A helix lined with leucine, alanine and valine offers a binder oily surface, but when charged side chains flank it, covering the one must be reconciled with satisfying the others. Such a site, with neighboring loops and strands, faced a nanobody designed against a Planctomicrobium piriforme protein annotated as required for attachment to host cells. The structures were all predicted, and every change in binding came from a computational model's judgment of them, with nothing measured.

Target sequence: MSYRREPRISNDTWILVADRAHAVVYHSIWPELAKLEPVQSLNHPEGSAHRDDVLTDRPGRFAAPGVPMQSGEPQTDFRHRTANDFAVELVDRLEQGRNNNEFGRLIVVAPPLFLGVLRDRYSAPLAKTIVLELDKELAEASTPEIADHVRQHLAEAVATT

Starting nanobody: QVQLVETGGGLVQAGGSLRLSCAASGNIRSIVAMGWFRQAPGKQRELVAAILSDGFTTYADSVKGRFTISRDNTKGSVYLQMNSLKPEDTAVYYCAALVERPGGGLESYWGRGTQVTVSS

Predicted structure:
């Protein structure tokens, strides 16, 4: 069409705050992000027996007692397989939310290596919803702290985009 | 597309004040953040202050307590009140806006800059 309105992108926004062992999806409203409401907490299957422990004090180091080391594989290989499995679960959940119109915009907060793992899994439509990626370890941060980091990043991103 | 025009720069003695203004035009409804950046000769451009569409503000440590960013919600204008100016505040000041694209993603638009010179 020579002139068409772009479809309105819903201001409903999901913020995924994750590491390789656990994640929380928050809902908020773009662009203010004034209030973050938890939608769902997810834990990696190998850490399922520890998901409550993960919320207590520290991210479980490897919080993955359910992932067998029986293969004799190096610790690095174990962690990559664990991260890939969790990323599949997280992306499936994000795709469900997108398909159900639960958000129009997505913000992803995760450590740098896990961001890379997630990026390998996004469908093209899901990737198009991402307005920001923050390479931060905020899985144990409070919602006000998460919102402040996002806002500070937006303020600074003027120079880099 | 957004166009930004800065005004208010000039020469001032140390301890003095200036107020910079930035007028945005074009697709201003998609602006999510506006801010002021400065670049002194031989230095990298640095953030001075920014304001988000909801009024959240942030400042460089070097200007906290002396500079205030504000916005006029009805006009798409952003202001920088600069008090207690120091010679080290001398720079070209740029207005910038972070704009959300219709198909997703963010992009920046920049004004041409206005010179601020603080004499000792």
């Amino acid at each position: 069409m020579s002139y068409r309105r772009e479809p309105r992108i819903s201001n409903d926004t999901w913020i995924l705050v994750a590491d390789r062992a656990h994640a929380v999806v928050y809902h908020s409203i773009w662009p203010e992000l004034a209030k973050l409401e938890p939608v769902q907490s997810l834990n990696h299957p190998e850490g399922s027996a520890h998901r409550d422990d993960v919320l207590t004090d520290r991210p479980g180091r490897f919080a993955a007692p359910g992932v067998p080391m029986q293969s004799g594989e190096p610790q690095t290989d174990f962690r990559h397989r664990t991260a890939n499995d969790f990323a599949v679960e997280l992306v499936d959940r994000l795709e469900q939310g997108r398909n159900n119109n639960e958000f129009g915009r997505l913000i992803v907060v995760a450590p740098p290596l896990f961001l890379g793992v997630l990026r390998d899994r996004y469908s093209a439509p899901l990737a198009k919803t991402i307005v920001l990626e923050l390479d931060k370890e905020l899985a144990e941060a409070s919602t006000p702290e998460i919102a402040d980091h996002v806002r500070q990043h937006l303020a600074e991103a003027v120079a880099t985009t | 597309q957004v166009q930004l025009v800065e005004t208010g720069g000039g020469l001032v003695q140390a301890g003095g004040s200036l107020r910079l203004s930035c007028a945005a035009s074009g697709n201003i409804r998609s602006i999510v953040a506006m801010g002021w950046f400065r670049q002194a000769p031989g230095k990298q451009r640095e953030l001075v202050a920014a304001i988000l569409s909801d009024g959240f503000t942030t400042y460089a440590d070097s200007v906290k307590g002396r500079f205030t960013i504000s916005r006029d919600n009805t006009k798409g204008s952003v202001y920088l009140q600069m008090n207690s100016l120091k010679p080290e505040d001398t720079a070209v000041y740029y207005c910038a806006a972070l704009v959300e694209r219709p198909g997703g993603g963010l992009e920046s638009y920049w004004g041409r800059g206005t010179q601020v010179t603080v004499s000792s």

Residues are numbered sequentially along each chain, without an antibody numbering scheme. At the start, the binder's CDR2 loop, its CDR3 loop and framework residues Phe37 and Trp110 lay along the target's C-terminal helix, while Val32 in CDR1 met target Trp30 and Pro31. Salt bridges joined binder Asp54 to target Arg151 and binder Glu100 to target Arg105. Every swap below was made in the binder.

The first mutant, Gly104 to Leu with Glu107 to Arg in CDR3, was expected to enhance affinity greatly. Neither new side chain held a firm contact, so the gain had no obvious local cause. Elsewhere, binder Pro102 settled against target Ile9 and binder Asp54 gained a backbone hydrogen bond, though Glu100 lost its hydrogen bond to target Trp30. Replacing a flexible glycine may have reshaped the loop. This became the working design.

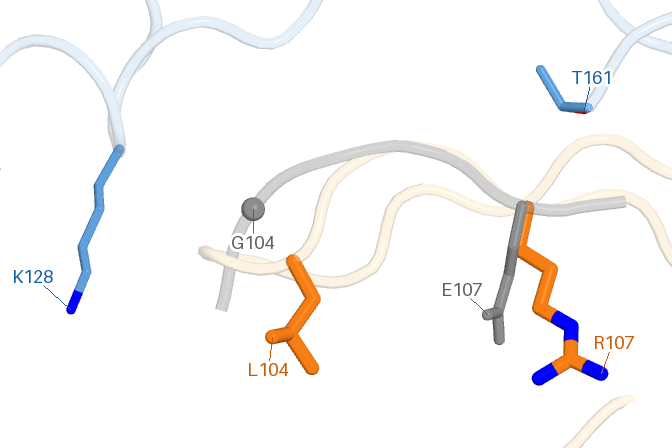
Gly104 to Leu and Glu107 to Arg with target Lys128 and Thr161, showing old side chains in gray, new ones in orange and target residues in blue. Each close-up shows one of several predicted models, with close polar atoms joined by dashes; some don't hold up in repeat predictions, and the text doesn't count them.

With Arg29 to Asp, Ala33 to Val, Ser53 to Thr and Thr58 to Val, computed binding went up. Where alanine had only grazed the helix, Val33 covered target Leu154, Ala155 and Val158. Val58 gave up a hydrogen bond to target Gln152 but added packing against Ala155, and Thr53 hydrogen-bonded to target Glu32. Fuller nonpolar coverage plausibly helped, although no single swap could be credited. All four were carried forward.

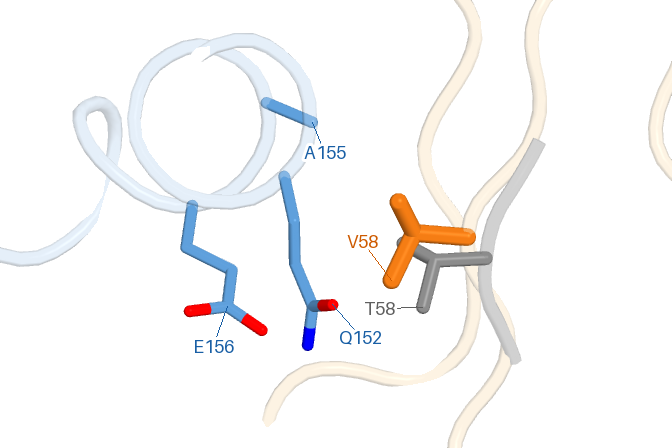
Thr58 to Val beside target Gln152, Ala155 and Glu156.

Returning Asp29 to Arg while changing Leu104 to Ile left predicted binding about level. Neither position had a lasting target contact before or after, which suggested that the charge at 29 mattered little. The working design stayed.

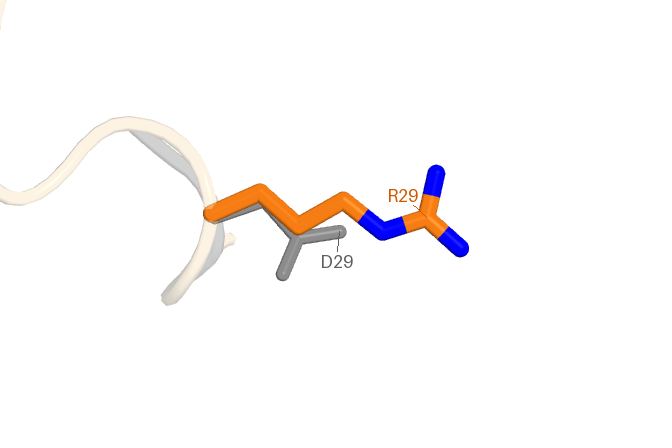
Asp29 to Arg, with no target residue near enough to draw.

Phe56 to Glu, paired with Gly103 to Ala, came out behind in the prediction. Glutamate might seem a natural partner for target Arg151, yet it only rested against it, forming no salt bridge. The phenylalanine ring may have offered that arginine a better surface. Binder Val33 and Leu52 also slipped off target Ala155, and the mutant was dropped.

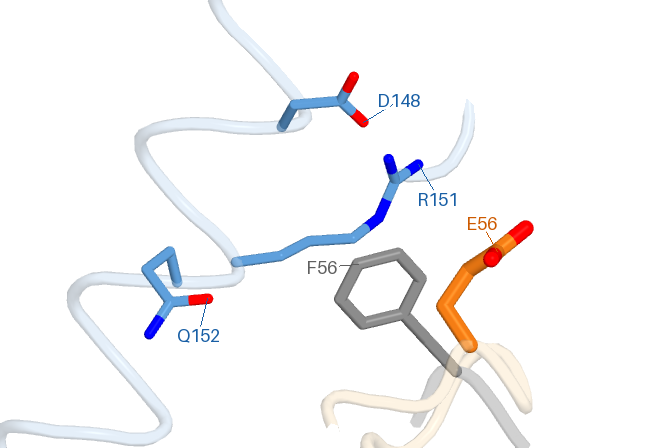
Phe56 to Glu near target Asp148, Arg151 and Gln152.

Leu52 to Gly and Leu106 to Ile made a poorer predicted binder. Leu52 in CDR2 had covered target Arg151 and Ala155, and glycine, lacking a side chain, reached neither. In CDR3, Ile106 traded target Trp30 for Thr161. The bare patch on the helix was a likely cost, and neither swap was kept.

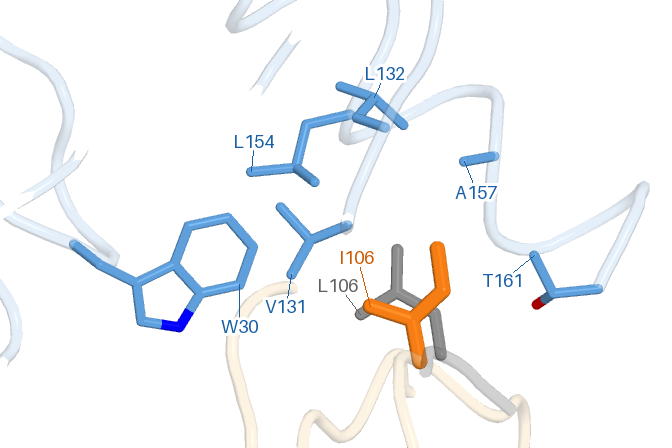
Leu106 to Ile among target Trp30, Val131, Leu132 and Thr161.

Combining Leu52 to Thr, Val58 to Leu, Ala96 to Ile and Ser108 to Asn was predicted to weaken binding. The shorter Thr52 kept target Ala155 but lost Arg151, while Leu58 shifted from target Gln152 toward Glu156. Ile96 reached target Val158 as binder Phe37 lost it, so added bulk seemed to displace existing packing. The working design was unchanged.

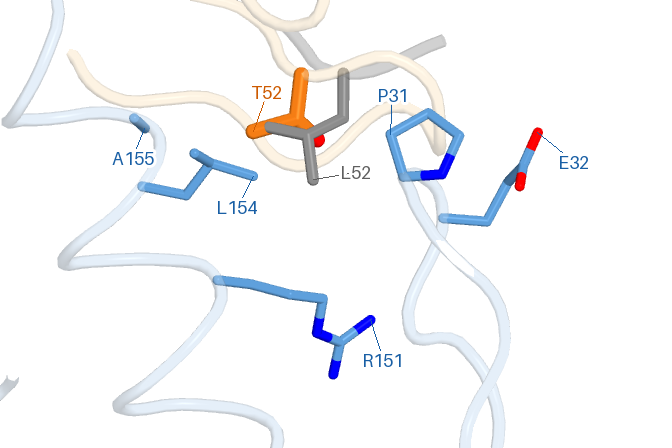
Leu52 to Thr with target Arg151, Leu154 and Ala155.

Computed binding went down sharply for Val32 to Phe with Ala50 to Gly. The ring retained target Trp30 and Pro31 and added Leu154, but Gly50 lost target Ala155, and binder Val33, Leu52 and Leu98 each shed a helix contact. A bulky ring in one place and a missing methyl in another may have unseated the binder. Both were discarded.

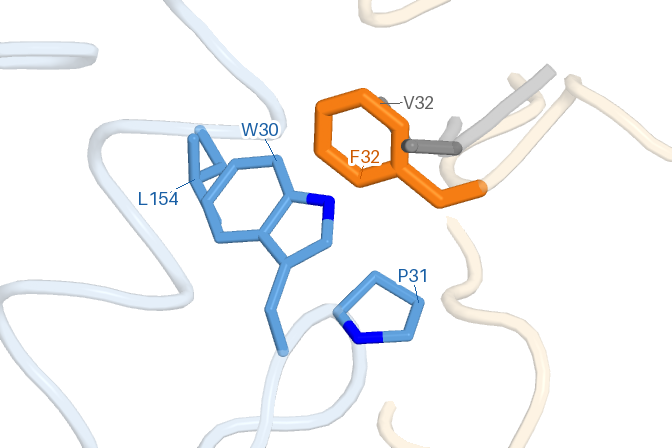
Val32 to Phe against target Trp30, Pro31 and Leu154.

A mutant carrying Leu52 to Gly, Phe56 to Tyr, Val58 to Ile and Ser108 to Asp fell far behind in the prediction. Tyr56 gained a hydrogen bond to target Asp148, but position 52 again lost its contacts, and binder Val33 came away from the helix. Asp108 also lost the serine's hydrogen bonds to target Thr161 and the Val158 backbone; unlike a hydroxyl, a charged carboxylate cannot donate one. The mutant was set aside.

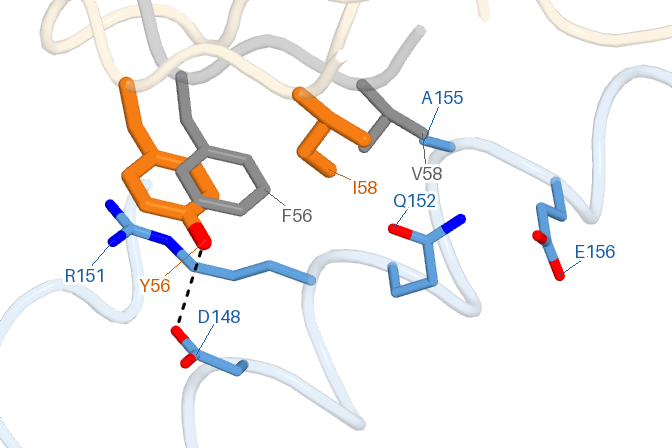
Val58 to Ile and Phe56 to Tyr along target Asp148, Arg151, Gln152 and Ala155.

Leu52 to Tyr, Glu100 to Met, Pro102 to Val and Gly103 to Asp were together expected to reduce affinity greatly. Tyr52 hydrogen-bonded to the backbone of target Arg151 but left Ala155. Met100 still lay against target Trp30, yet could make neither the hydrogen bond to it nor the salt bridge to target Arg105, and Val102 only brushed target Ile9. Losing polar anchors along with packing probably explained the fall, and nothing was retained.

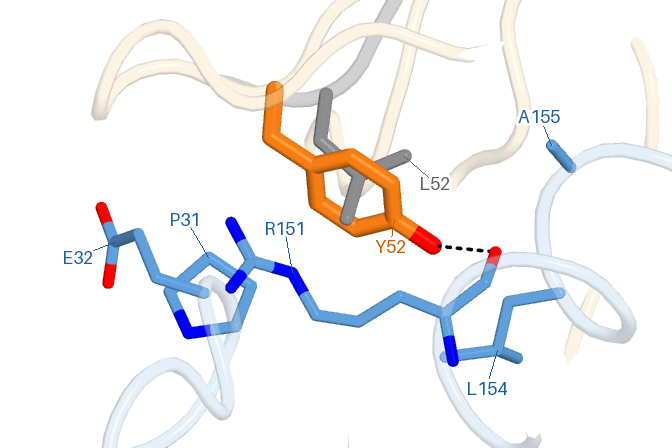
Leu52 to Tyr beside target Arg151, Leu154 and Ala155.

Val32 to Ile, Val33 to Pro, Leu106 to Ile and Arg107 to Ser gave a poorer predicted binder, which was also dropped. Ile32 added target Leu154 and Ile106 added target Val131, but Pro33 kept only Ala155 of the valine's helix partners. Proline also removes a backbone NH and restricts the chain, which may have outweighed the new packing.

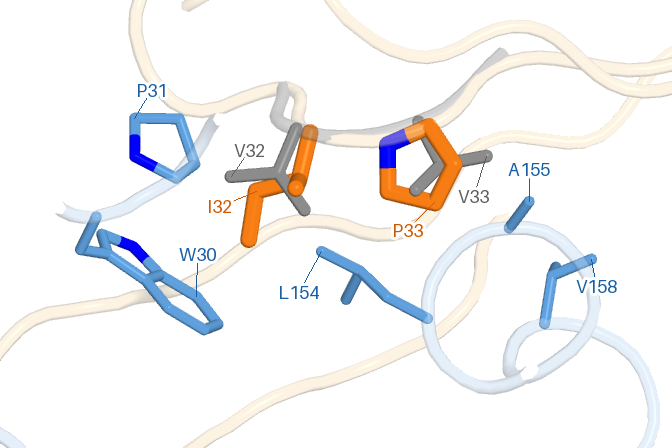
Val32 to Ile and Val33 to Pro facing target Trp30, Pro31, Leu154, Ala155 and Val158.

Thr57 to Ala, Arg101 to Leu, Gly103 to Asp and Ser108 to Thr came out ahead in the prediction. The first three made little or no contact, while Thr108 kept a hydroxyl and the hydrogen bond to the target's Val158 backbone, losing the one to Thr161. Binder Leu104 now lay against target Ile9 and Arg105, and Leu52 regained target Leu154, so the benefit may have been indirect. This mutant became the working design.

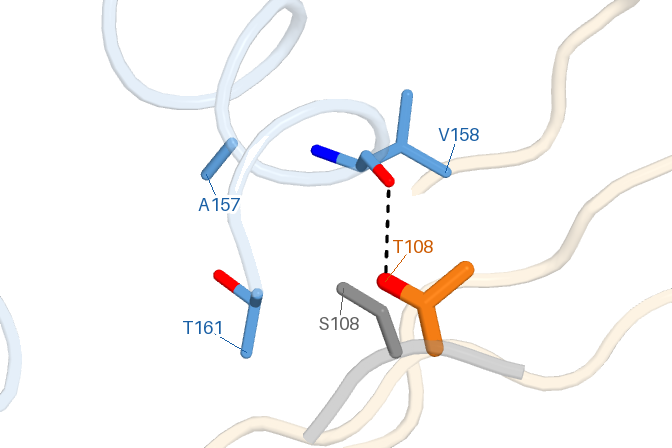
Ser108 to Thr next to target Ala157, Val158 and Thr161.

Val32 to Ala, Leu52 to Asp, Asp54 to Pro and Leu98 to Met were predicted to weaken binding severely. Ala32 hardly reached target Trp30 and Pro31, Asp52 abandoned target Leu154 and Ala155, and Pro54 could not form the salt bridge to target Arg151. Met98 stayed on the helix, but the combined loss of packing and charge pairing was probably too much. The working design stood.

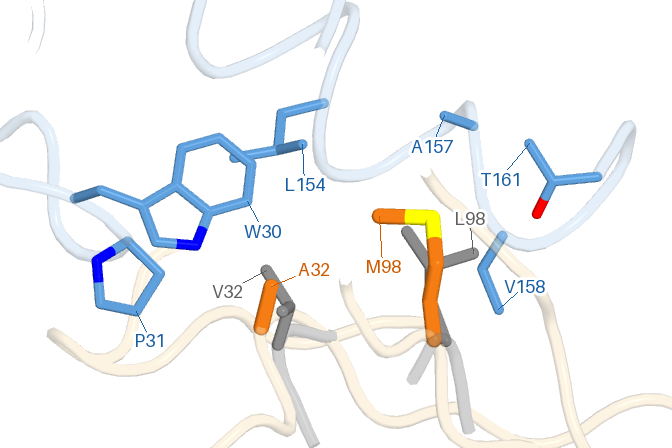
Leu98 to Met and Val32 to Ala with target Trp30, Pro31, Leu154, Ala157 and Val158.

For Val33 to Pro, Thr53 to Val, Asp54 to Met and Leu98 to Gln, computed binding went down steeply. Nonpolar Val53 and Met54 still touched the target but forfeited the hydrogen bond to its Glu32 and the salt bridge to its Arg151. Gln98 exchanged some packing for hydrogen bonds, and Pro33 lost target Leu154. Polar and oily groups appeared to have traded places unfavorably, and none was kept.

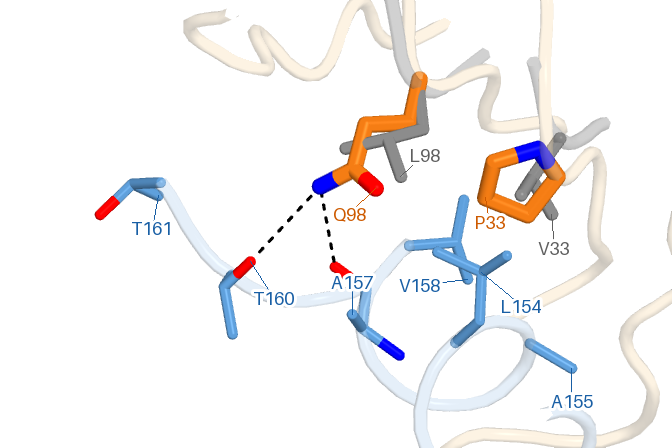
Leu98 to Gln and Val33 to Pro along target Leu154, Ala155, Ala157, Val158 and Thr160.

Asp29 to Phe, Gly105 to Arg, Leu106 to Phe and Arg107 to Lys made no clear difference to predicted affinity. The binder's new Arg105 hydrogen-bonded to the backbone of target Ile130, and Phe106 pressed against target Trp30, Val131 and Thr161. Why these added contacts brought no gain was unclear, and the working design remained.

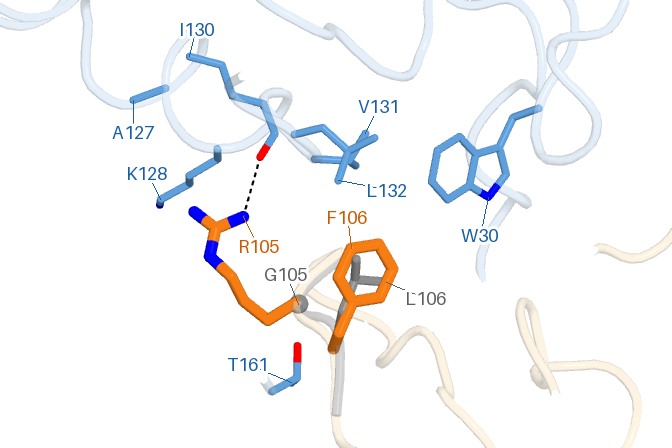
Leu106 to Phe and Gly105 to Arg near target Trp30, Ile130, Val131 and Thr161.

Val32 to Ala and Asp54 to Pro, now on their own, were expected to reduce affinity. Ala32 lost target Leu154, and Pro54 left the interface, taking the salt bridge with it. The pair was dropped. Its decline was smaller than when Leu52 to Asp and Leu98 to Met had accompanied it, implying that at least one of those carried a further cost.

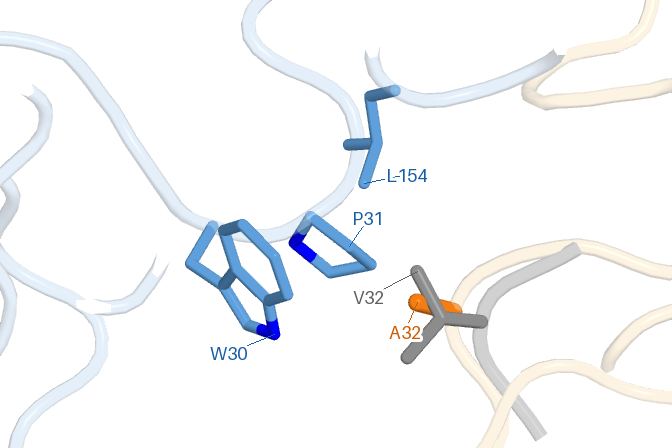
Val32 to Ala opposite target Trp30, Pro31 and Leu154.

Val33 to Ile, Phe56 to Met, Leu98 to Asp and Leu104 to Trp produced a much poorer predicted binder. Asp98 placed a charge against target Val158 and lost the leucine's packing on Ala157 and Thr161. Trp104 lost target Ile9 and Val131, and Ile33 lost target Ala155, whereas Met56 still met target Arg151. The charge on an oily surface was a plausible culprit, though not an isolated one, and the swaps were not kept.

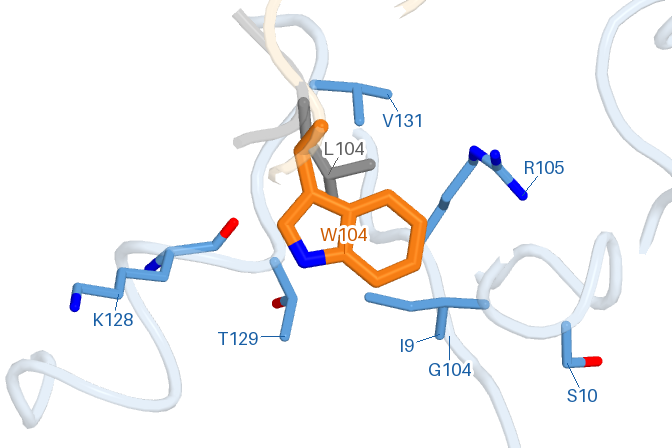
Leu104 to Trp among target Ile9, Arg105, Thr129 and Val131.

The best design overall was the working design completed by Thr57 to Ala, Arg101 to Leu, Gly103 to Asp and Ser108 to Thr. It came out far ahead of the start in the prediction, with a confidently modelled interface.

Final nanobody: QVQLVETGGGLVQAGGSLRLSCAASGNIDSIVVMGWFRQAPGKQRELVAAILTDGFAVYADSVKGRFTISRDNTKGSVYLQMNSLKPEDTAVYYCAALVELPDLGLRTYWGRGTQVTVSS

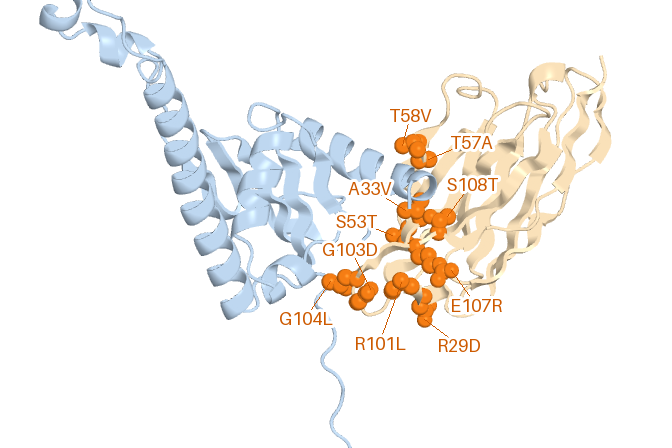
The final complex, with the target in pale blue, the binder in pale orange and side chains that differ from the start as orange spheres.

Although swaps were always tested in groups, the predictions favored a consistent pattern. The target's helix from Leu154 to Val158 wanted close nonpolar cover from binder Val33, Phe37, Ala50, Leu52, Val58 and Leu98, with Val32 against target Trp30 and Pro31, Phe56 against target Arg151, and Leu104 near target Ile9 and Val131. Around that core, the predictions favored acids at binder positions 54 and 100 for target Arg151 and Arg105, and small hydroxyl side chains at 53 and 108 for target Glu32 and the Val158 backbone. They disfavored mutants that put glycine at 50 or 52, proline at 33, a large ring at 32 or a charge at 52 or 98, and those that sacrificed either salt bridge.